The site on UPF0235 protein HOP23_01540 poses a mixed chemical problem. A tryptophan on a strand lies among loops and a helical stretch in which leucine and proline mingle with serines and charged residues, so a binder has to cover nonpolar surface while accommodating the polar groups around it. The binder here is a nanobody, and both chains are numbered sequentially rather than by an antibody scheme. All structures and outcomes described are computed predictions, and none has been measured.

Target sequence: MRTLRSFRFYNLNFVAKIKKTKSKSDGNSGRRGLAKDSFCAWEGDILVLNILGTPSAKQDAIGKPKGHQLKISVTAPPERGKATDHMVRFLAKEFEVSAGDIEVVFGRFNINKQLRIKSPKRLPAVISKHLSQESVV

Starting nanobody: EVQLVESGGGLVQPGGSLTLSCAASGSISSFAFTAWYRQAPGKKRELVAGIYSGGITFYMDSVKGRFTISRDNAKNSVYLQMNSLRAEDTAVYYCAARLRTETNNFYWGQGTLVTVSS

In silico complex, binder last:
Amino acid sequence: MRTLRSFRFYNLNFVAKIKKTKSKSDGNSGRRGLAKDSFCAWEGDILVLNILGTPSAKQDAIGKPKGHQLKISVTAPPERGKATDHMVRFLAKEFEVSAGDIEVVFGRFNINKQLRIKSPKRLPAVISKHLSQESVV
Amino acid sequence: EVQLVESGGGLVQPGGSLTLSCAASGSISSFAFTAWYRQAPGKKRELVAGIYSGGITFYMDSVKGRFTISRDNAKNSVYLQMNSLRAEDTAVYYCAARLRTETNNFYWGQGTLVTVSS
């Protein structure tokens, strides 16, 4: 067995997992708590975001984390998915992707949403700071 | 088991350049996602740059315009070209990668030291 001290600085349970796929369900992350522990995570080359939306706000903005969700406000009203459609366009600009690169996994008509963003070319500061702290092992 | 080996670190003057390399062993498969992180003494590790499987790249604001990440599939390697180096870039640089067959694990290299000092 190779010594793992050379690329682990924190604890042995991370070492035990480098040969194992973490238990990750098919994307039902909101119920199981794996994605629930954070408001964003990579899945391959996709950034997954858990969002608490605020429609009819004064401005479009990426806010602060609240638990396992990132607060995002948009000016559009909530009716008929308008707020979600607007949020997708807003986030496409913020992540420097096209709207087609953003999938609404759930919550099109709900303030609790999950989005999948394909290969974002830009990471807003709150997200990049969070991702910098993952897997420090 | 995947191993990542960083190289190319060293001592350089402010304004200088270095190229870091990250080579994978034991597998020819393409990375799904590769990123460079760095950690200065007494500071938290921070994300620097990344490259997705499709070749799209991203950079943190502190390095944008000075650093370039690239990939050579024939050599199964990822590179970080660092130009216009500053003292604040002094850190141990780590390569981290996720294989296409994995969802949550990063594999990490041992790090290579970059020291920017006059």

In the starting model, binder F33 (CDR1), Y52 and F58 (CDR2), and R98 (CDR3) gather around target W42. Binder I56 lies along the loop holding target S119 and K121, while framework residues K44, R45, L47 and M60 meet target Q133, V136, S132 and S128, respectively. Each step applies edits to the incumbent, the best nanobody so far, and is judged against it.

Step 1 is T57R/R98N/N105S. T57 grazes target K121, R98 rests against target W42, and N105 has no lasting contact. The variant ranks worse and is dropped. R57 still only grazes the lysine, while N98 trades the tryptophan contact for a hydrogen bond to the backbone of target G44. The pose shifts and binder F58 also leaves the tryptophan, so poorer coverage of that ring may be the cost.

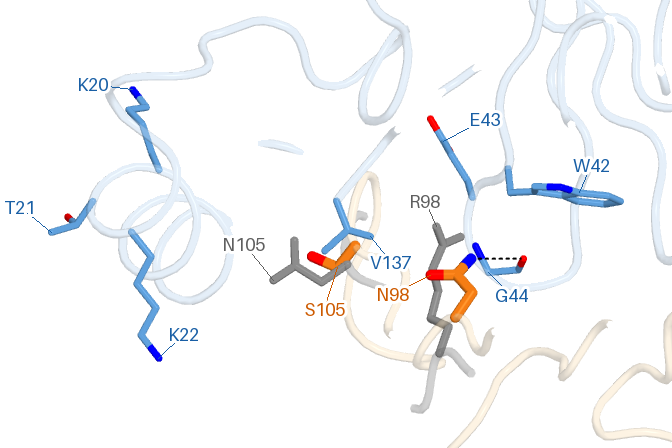
R98N/N105S near target W42, E43 and G44, with old side chains gray, new ones orange and target residues blue. In every panel, a dashed line is a polar contact in that particular model; the discussion ignores those that don't recur across predictions.

Step 2, F33L/F58N/T103I, replaces two rings that touch target W42, with F58 also reaching target K121 and L123. T103 in CDR3 skims target W42, E43 and G44. Predicted affinity falls sharply, and no reliable pose emerges. Lost aromatic packing is a plausible cause, but the three edits cannot be separated.

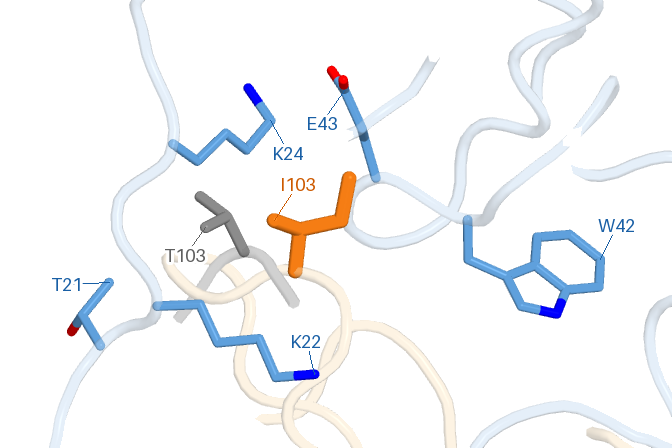
T103I, overlaid on the incumbent's pose, near target W42 and E43.

Step 3 makes the single edit I56L, where isoleucine lies against target S119 and K121. The result is a far poorer predicted binder whose placement is uncertain. Because the two side chains are isomers, the fit probably depends on the shape of the β-branched isoleucine as well as its hydrophobicity.

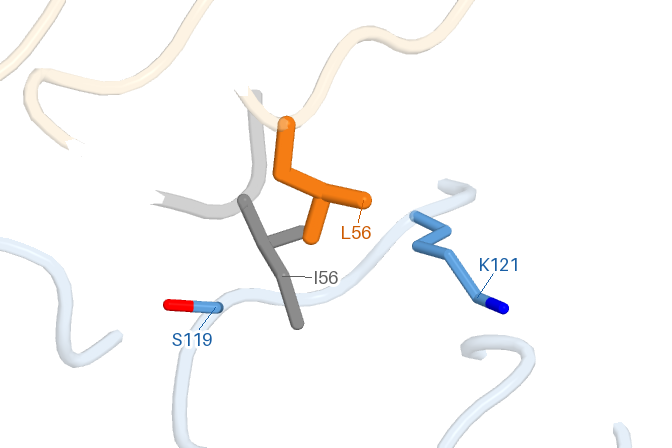
I56L beside target S119 and K121.

In step 4, Y52T replaces a tyrosine that contacts target W42, D45, S119 and P120 and hydrogen-bonds to the proline's backbone. The edit is expected to reduce affinity greatly, and it leaves no dependable complex. Threonine keeps a hydroxyl but is presumably too short to span these residues.

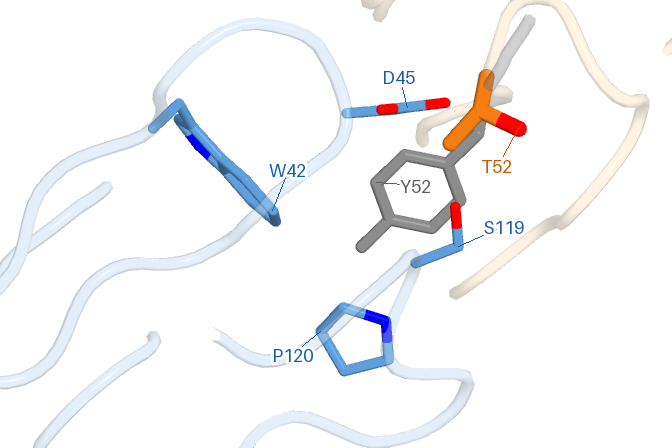
Y52T on the incumbent's pose, with target W42, D45, S119 and P120.

Step 5, F58Y/N104Y/Y107M, adds a hydroxyl to the ring lying on target W42, K121 and L123, and changes two CDR3 residues without steady contacts. It ranks far worse, with the binding mode unresolved. A hydroxyl may be hard to bury in this nonpolar spot, although the CDR3 edits could also contribute.

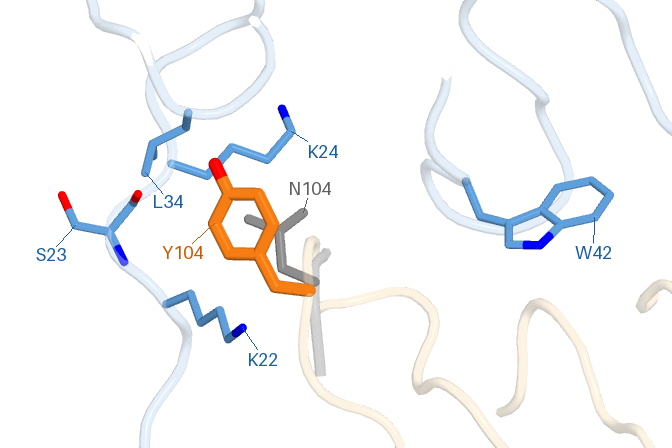
N104Y on the incumbent's pose, near target K22, K24 and W42.

Step 6 is F33A/R98K/N105Q. F33 and R98 both lean on target W42, whereas N105 has no regular partner. Predicted affinity drops steeply, and new contacts cannot be assigned. Lysine preserves the charge, but losing both a phenyl ring and a flat guanidinium group may leave the indole poorly covered.

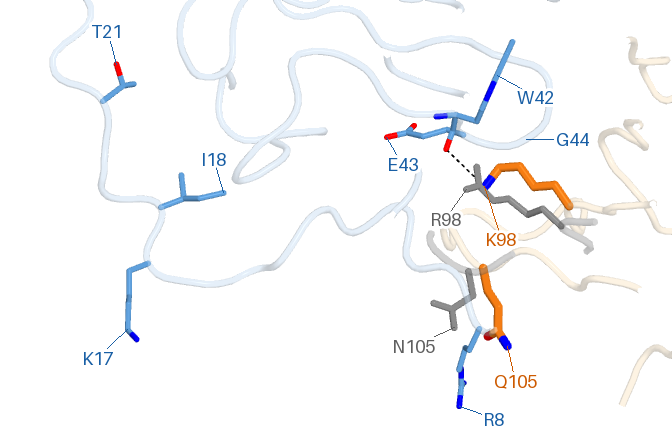
R98K/N105Q with target W42, E43 and G44.

Step 7, Y52N, returns to the tyrosine that links target W42 and D45 with target S119 and P120. The variant ranks far worse and has no trustworthy pose. Together with Y52T, this suggests that a small polar group cannot stand in for the ring.

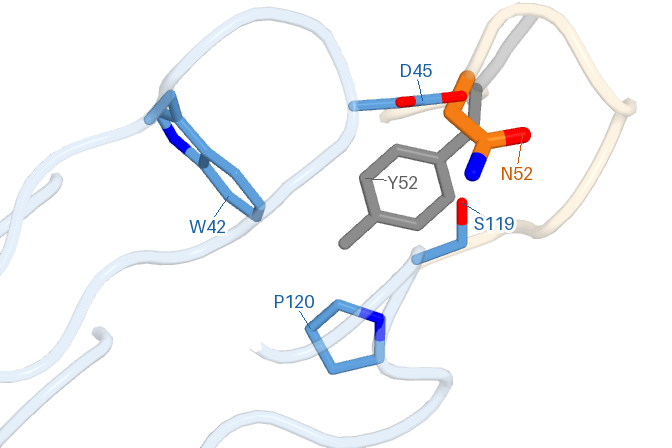
Y52N on the incumbent's pose, among target W42, D45, S119 and P120.

Step 8 introduces T101H at a CDR3 position with no persistent target contact. Predicted affinity is essentially unchanged, and the incumbent stays. The pose shifts, but histidine finds no partner either, which probably explains the indifference.

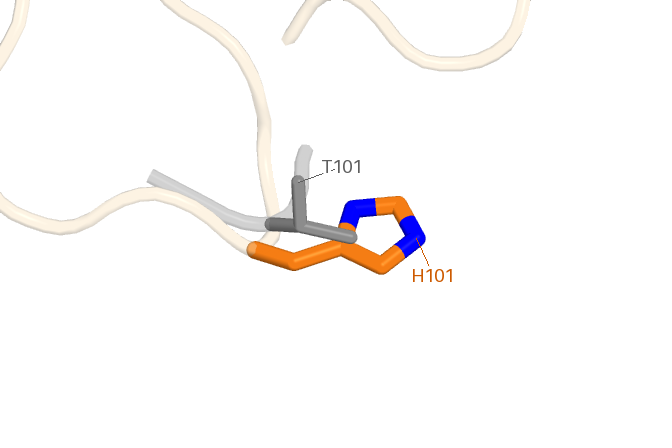
T101H, with the incumbent laid onto the new pose and no target residue close enough to draw.

Step 9 combines S53D/I56L/Y107T. S53 in CDR2 brushes target D45, I56 meets target S119 and K121, and Y107 has no stable contact. This is a much poorer predicted binder, with no settled placement. I56L alone was enough for such a loss, so any repulsion between the new aspartate and target D45 remains conjecture.

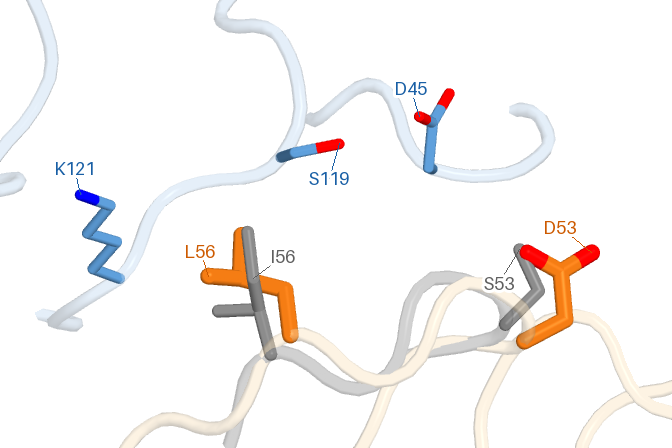
S53D/I56L beside target D45, S119 and K121.

Step 10, Y52I/S53K/T57V, changes the tyrosine on target W42 and P120, along with two light contacts to target D45 and K121. Predicted affinity falls a long way, and the complex is ill defined. Isoleucine offers neither the ring nor the hydroxyl, which could suffice to explain this, although the other edits are not isolated.

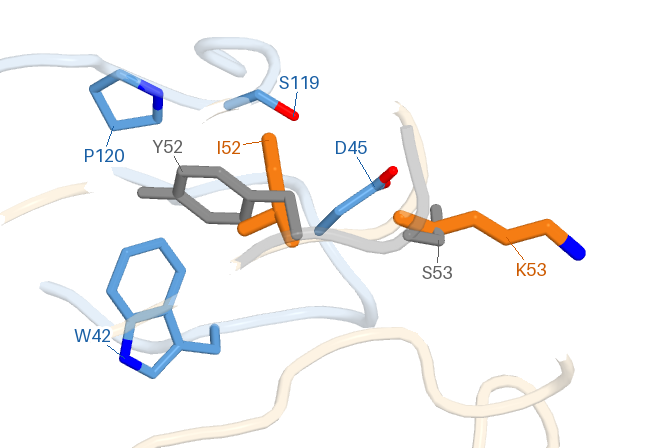
Y52I/S53K on the incumbent's pose, with target W42, D45 and P120.

Step 11 is Y52L/I56Q/N105Q. Y52 and I56 together cover the target loop from S119 to K121, while N105 is unengaged. The edits are expected to reduce affinity severely, and no credible pose results. Both contacts with that loop are probably disturbed at once.

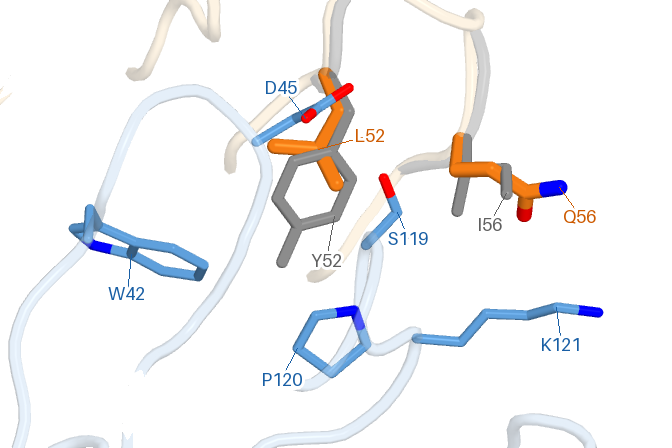
Y52L/I56Q on the incumbent's pose, facing target W42, S119, P120 and K121.

Step 12, T101Y, puts a large ring where threonine makes no steady contact. It ranks about level with the incumbent and is not kept. Y101 is also unengaged. As the pose shifts, binder R45 gains a backbone hydrogen bond to target Q133 and binder F58 leaves target W42, changes that may offset each other.

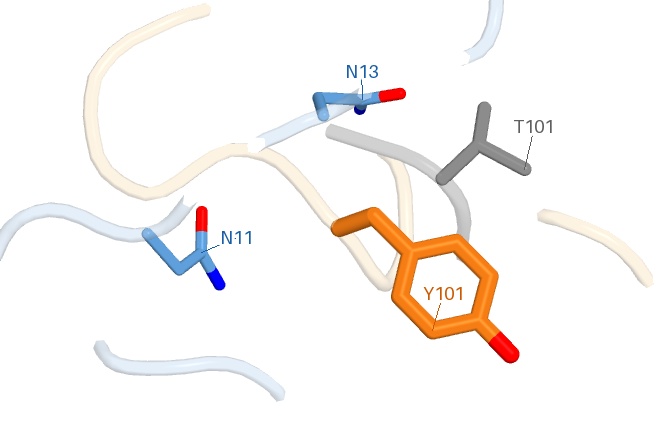
T101Y near target N11 and N13, with the incumbent laid onto the new pose.

Step 13, Y52F/F58H/T103S, alters both CDR2 rings on target W42 and the threonine that skims it. The variant is a far poorer predicted binder and cannot be placed reliably. Phenylalanine lacks tyrosine's hydrogen-bonding hydroxyl, and histidine is smaller and more polar than the ring it replaces. Either difference could matter, and the serine's part is unknown.

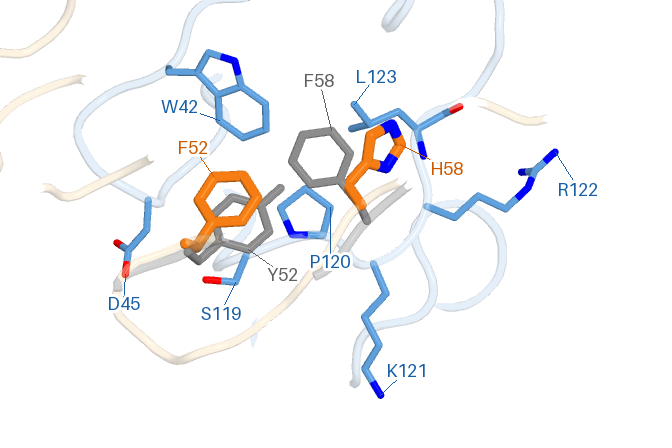
Y52F/F58H on the incumbent's pose, with target W42, P120, K121 and L123.

Step 14 is Y52S/F58I/F106R. The two CDR2 rings flank target W42, and F106 in CDR3 lightly touches target E134. It ranks far worse, without a usable pose. Any attraction between arginine and the glutamate is probably outweighed by removal of the rings.

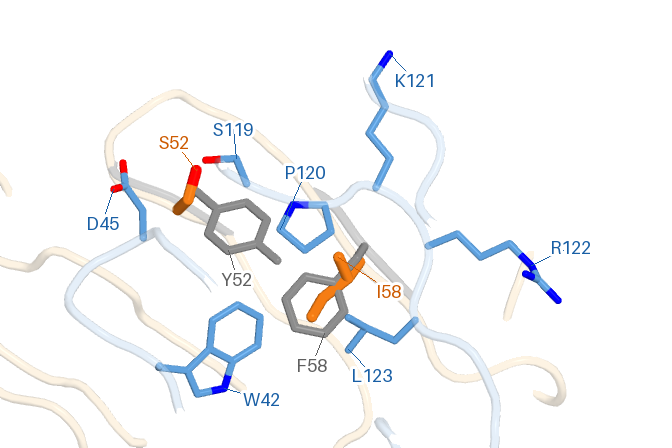
Y52S/F58I on the incumbent's pose, near target W42, D45, P120 and L123.

Step 15, F33W/F58V/T103D, enlarges one ring on target W42, removes another, and replaces the threonine bordering target E43. Predicted affinity falls heavily, leaving the geometry uncertain. Crowding at binder position 33, a gap at 58 and repulsion between acids are all possible causes.

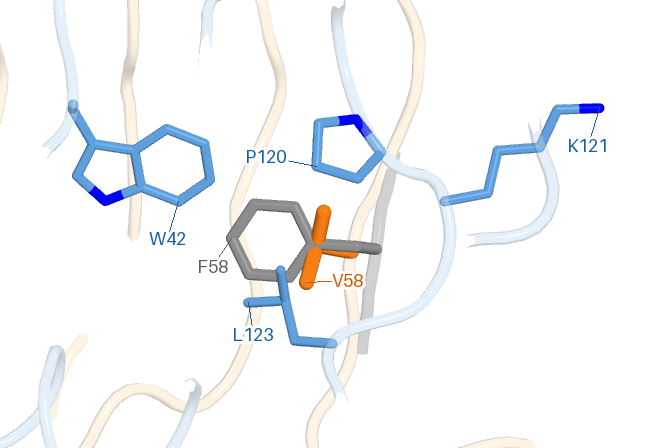
F58V on the incumbent's pose, with target W42, K121 and L123.

Step 16, L99G, removes a CDR3 side chain that has no steady target contact. Predicted affinity rises, and the variant becomes the incumbent. Glycine makes no contact itself, but the pose shifts, with binder R45 gaining a backbone hydrogen bond to target Q133 and binder F58 leaving target W42. The same exchange brought no benefit in step 12, so the contacts do not explain the gain. Greater backbone freedom beside binder R98 is one possibility.

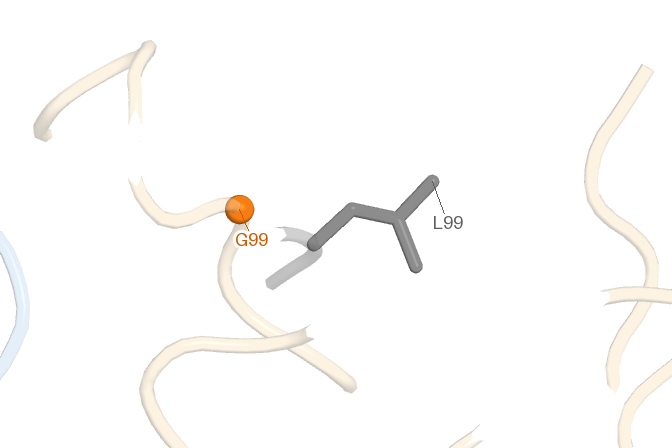
L99G, with the earlier binder laid onto the new pose and no target residue in range.

Step 17 applies F33L/I56L/F58N to the G99 design, in which F33 touches target W42, I56 touches target K121, and F58 touches target K121 and L123. The variant ranks far worse, yields no convincing pose and is discarded. I56L was damaging on its own, and the polar asparagine may further weaken packing against the same loop.

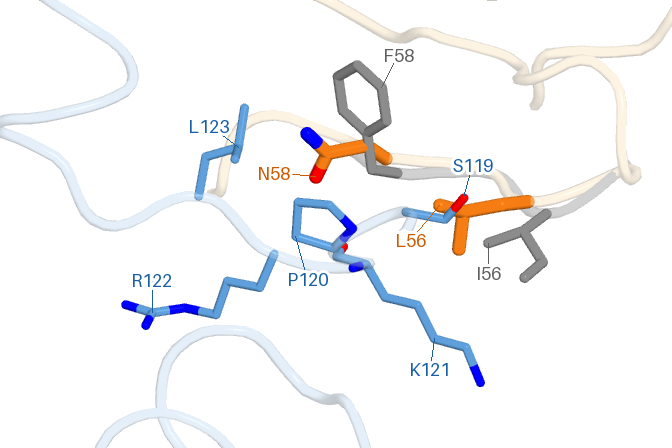
I56L/F58N on the incumbent's pose, along target S119, K121 and L123.

Step 18 is F31I/F33L/T103V. F33 lies on target W42, while neither F31 in CDR1 nor T103 has a steady contact in this incumbent. The combination is expected to enhance affinity and is carried forward. L33 keeps the tryptophan contact, and I31 and V103 remain unengaged. In the shifted pose, binder F58 returns to target W42, while binder D61 loses a salt bridge to target R122. Better packing around the indole may be responsible, though no single edit can be credited. Since leucine is tolerated here, the losses in steps 2 and 17 more likely arise from the edits accompanying F33L.

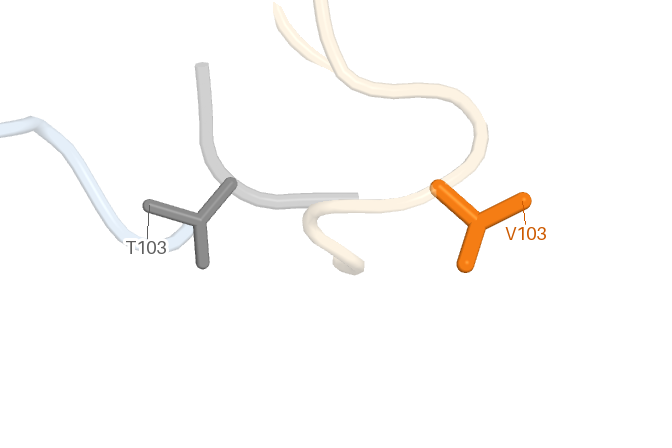
T103V, with the earlier binder laid onto the new pose and no target residue near enough to show.

The best design overall carries F31I/F33L/L99G/T103V. It ranks far better than the starting nanobody, and its interface is predicted with confidence.

Final nanobody: EVQLVESGGGLVQPGGSLTLSCAASGSISSIALTAWYRQAPGKKRELVAGIYSGGITFYMDSVKGRFTISRDNAKNSVYLQMNSLRAEDTAVYYCAARGRTEVNNFYWGQGTLVTVSS

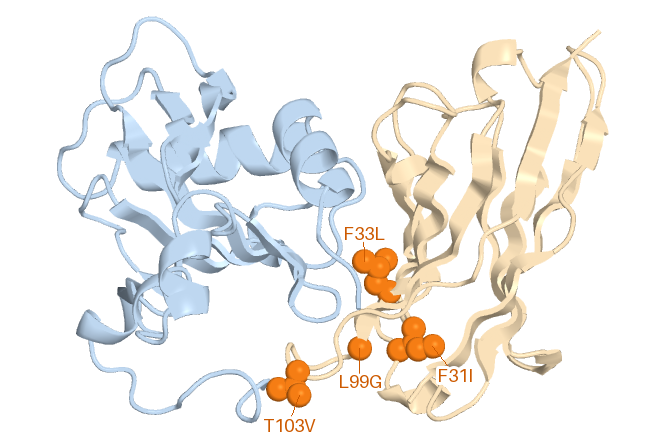
The final complex, with the target pale blue, the binder pale orange and side chains that differ from the start as orange spheres.

The predictions favor a binder that surrounds target W42 and closely follows the target loop from S119 to L123. CDR2 carries much of this interface, with tyrosine at 52 for ring packing and a hydrogen bond to the backbone of target P120, isoleucine at 56 against target S119 and K121, and phenylalanine at 58 across target W42, K121 and L123. Single edits support the choices at 52 and 56, whereas the case for 58 rests on combined edits. A nonpolar leucine or phenylalanine at binder position 33 and arginine at 98 complete the cover of the tryptophan, and in the final model the arginine also forms a salt bridge with target E134. The unedited framework adds a second patch, where binder Y37, K44, R45, L47, M60 and W108 meet the target from S128 to V136 through packing and backbone hydrogen bonds.

The predictions disfavor small polar residues at binder position 52, leucine at 56, and every tested combination that replaces Y52 or F58, even with another aromatic residue. They leave more room in CDR1 and CDR3, where position 101 accepts larger rings without benefit, glycine is favored at 99, and I31, L33 and V103 are favored as a set.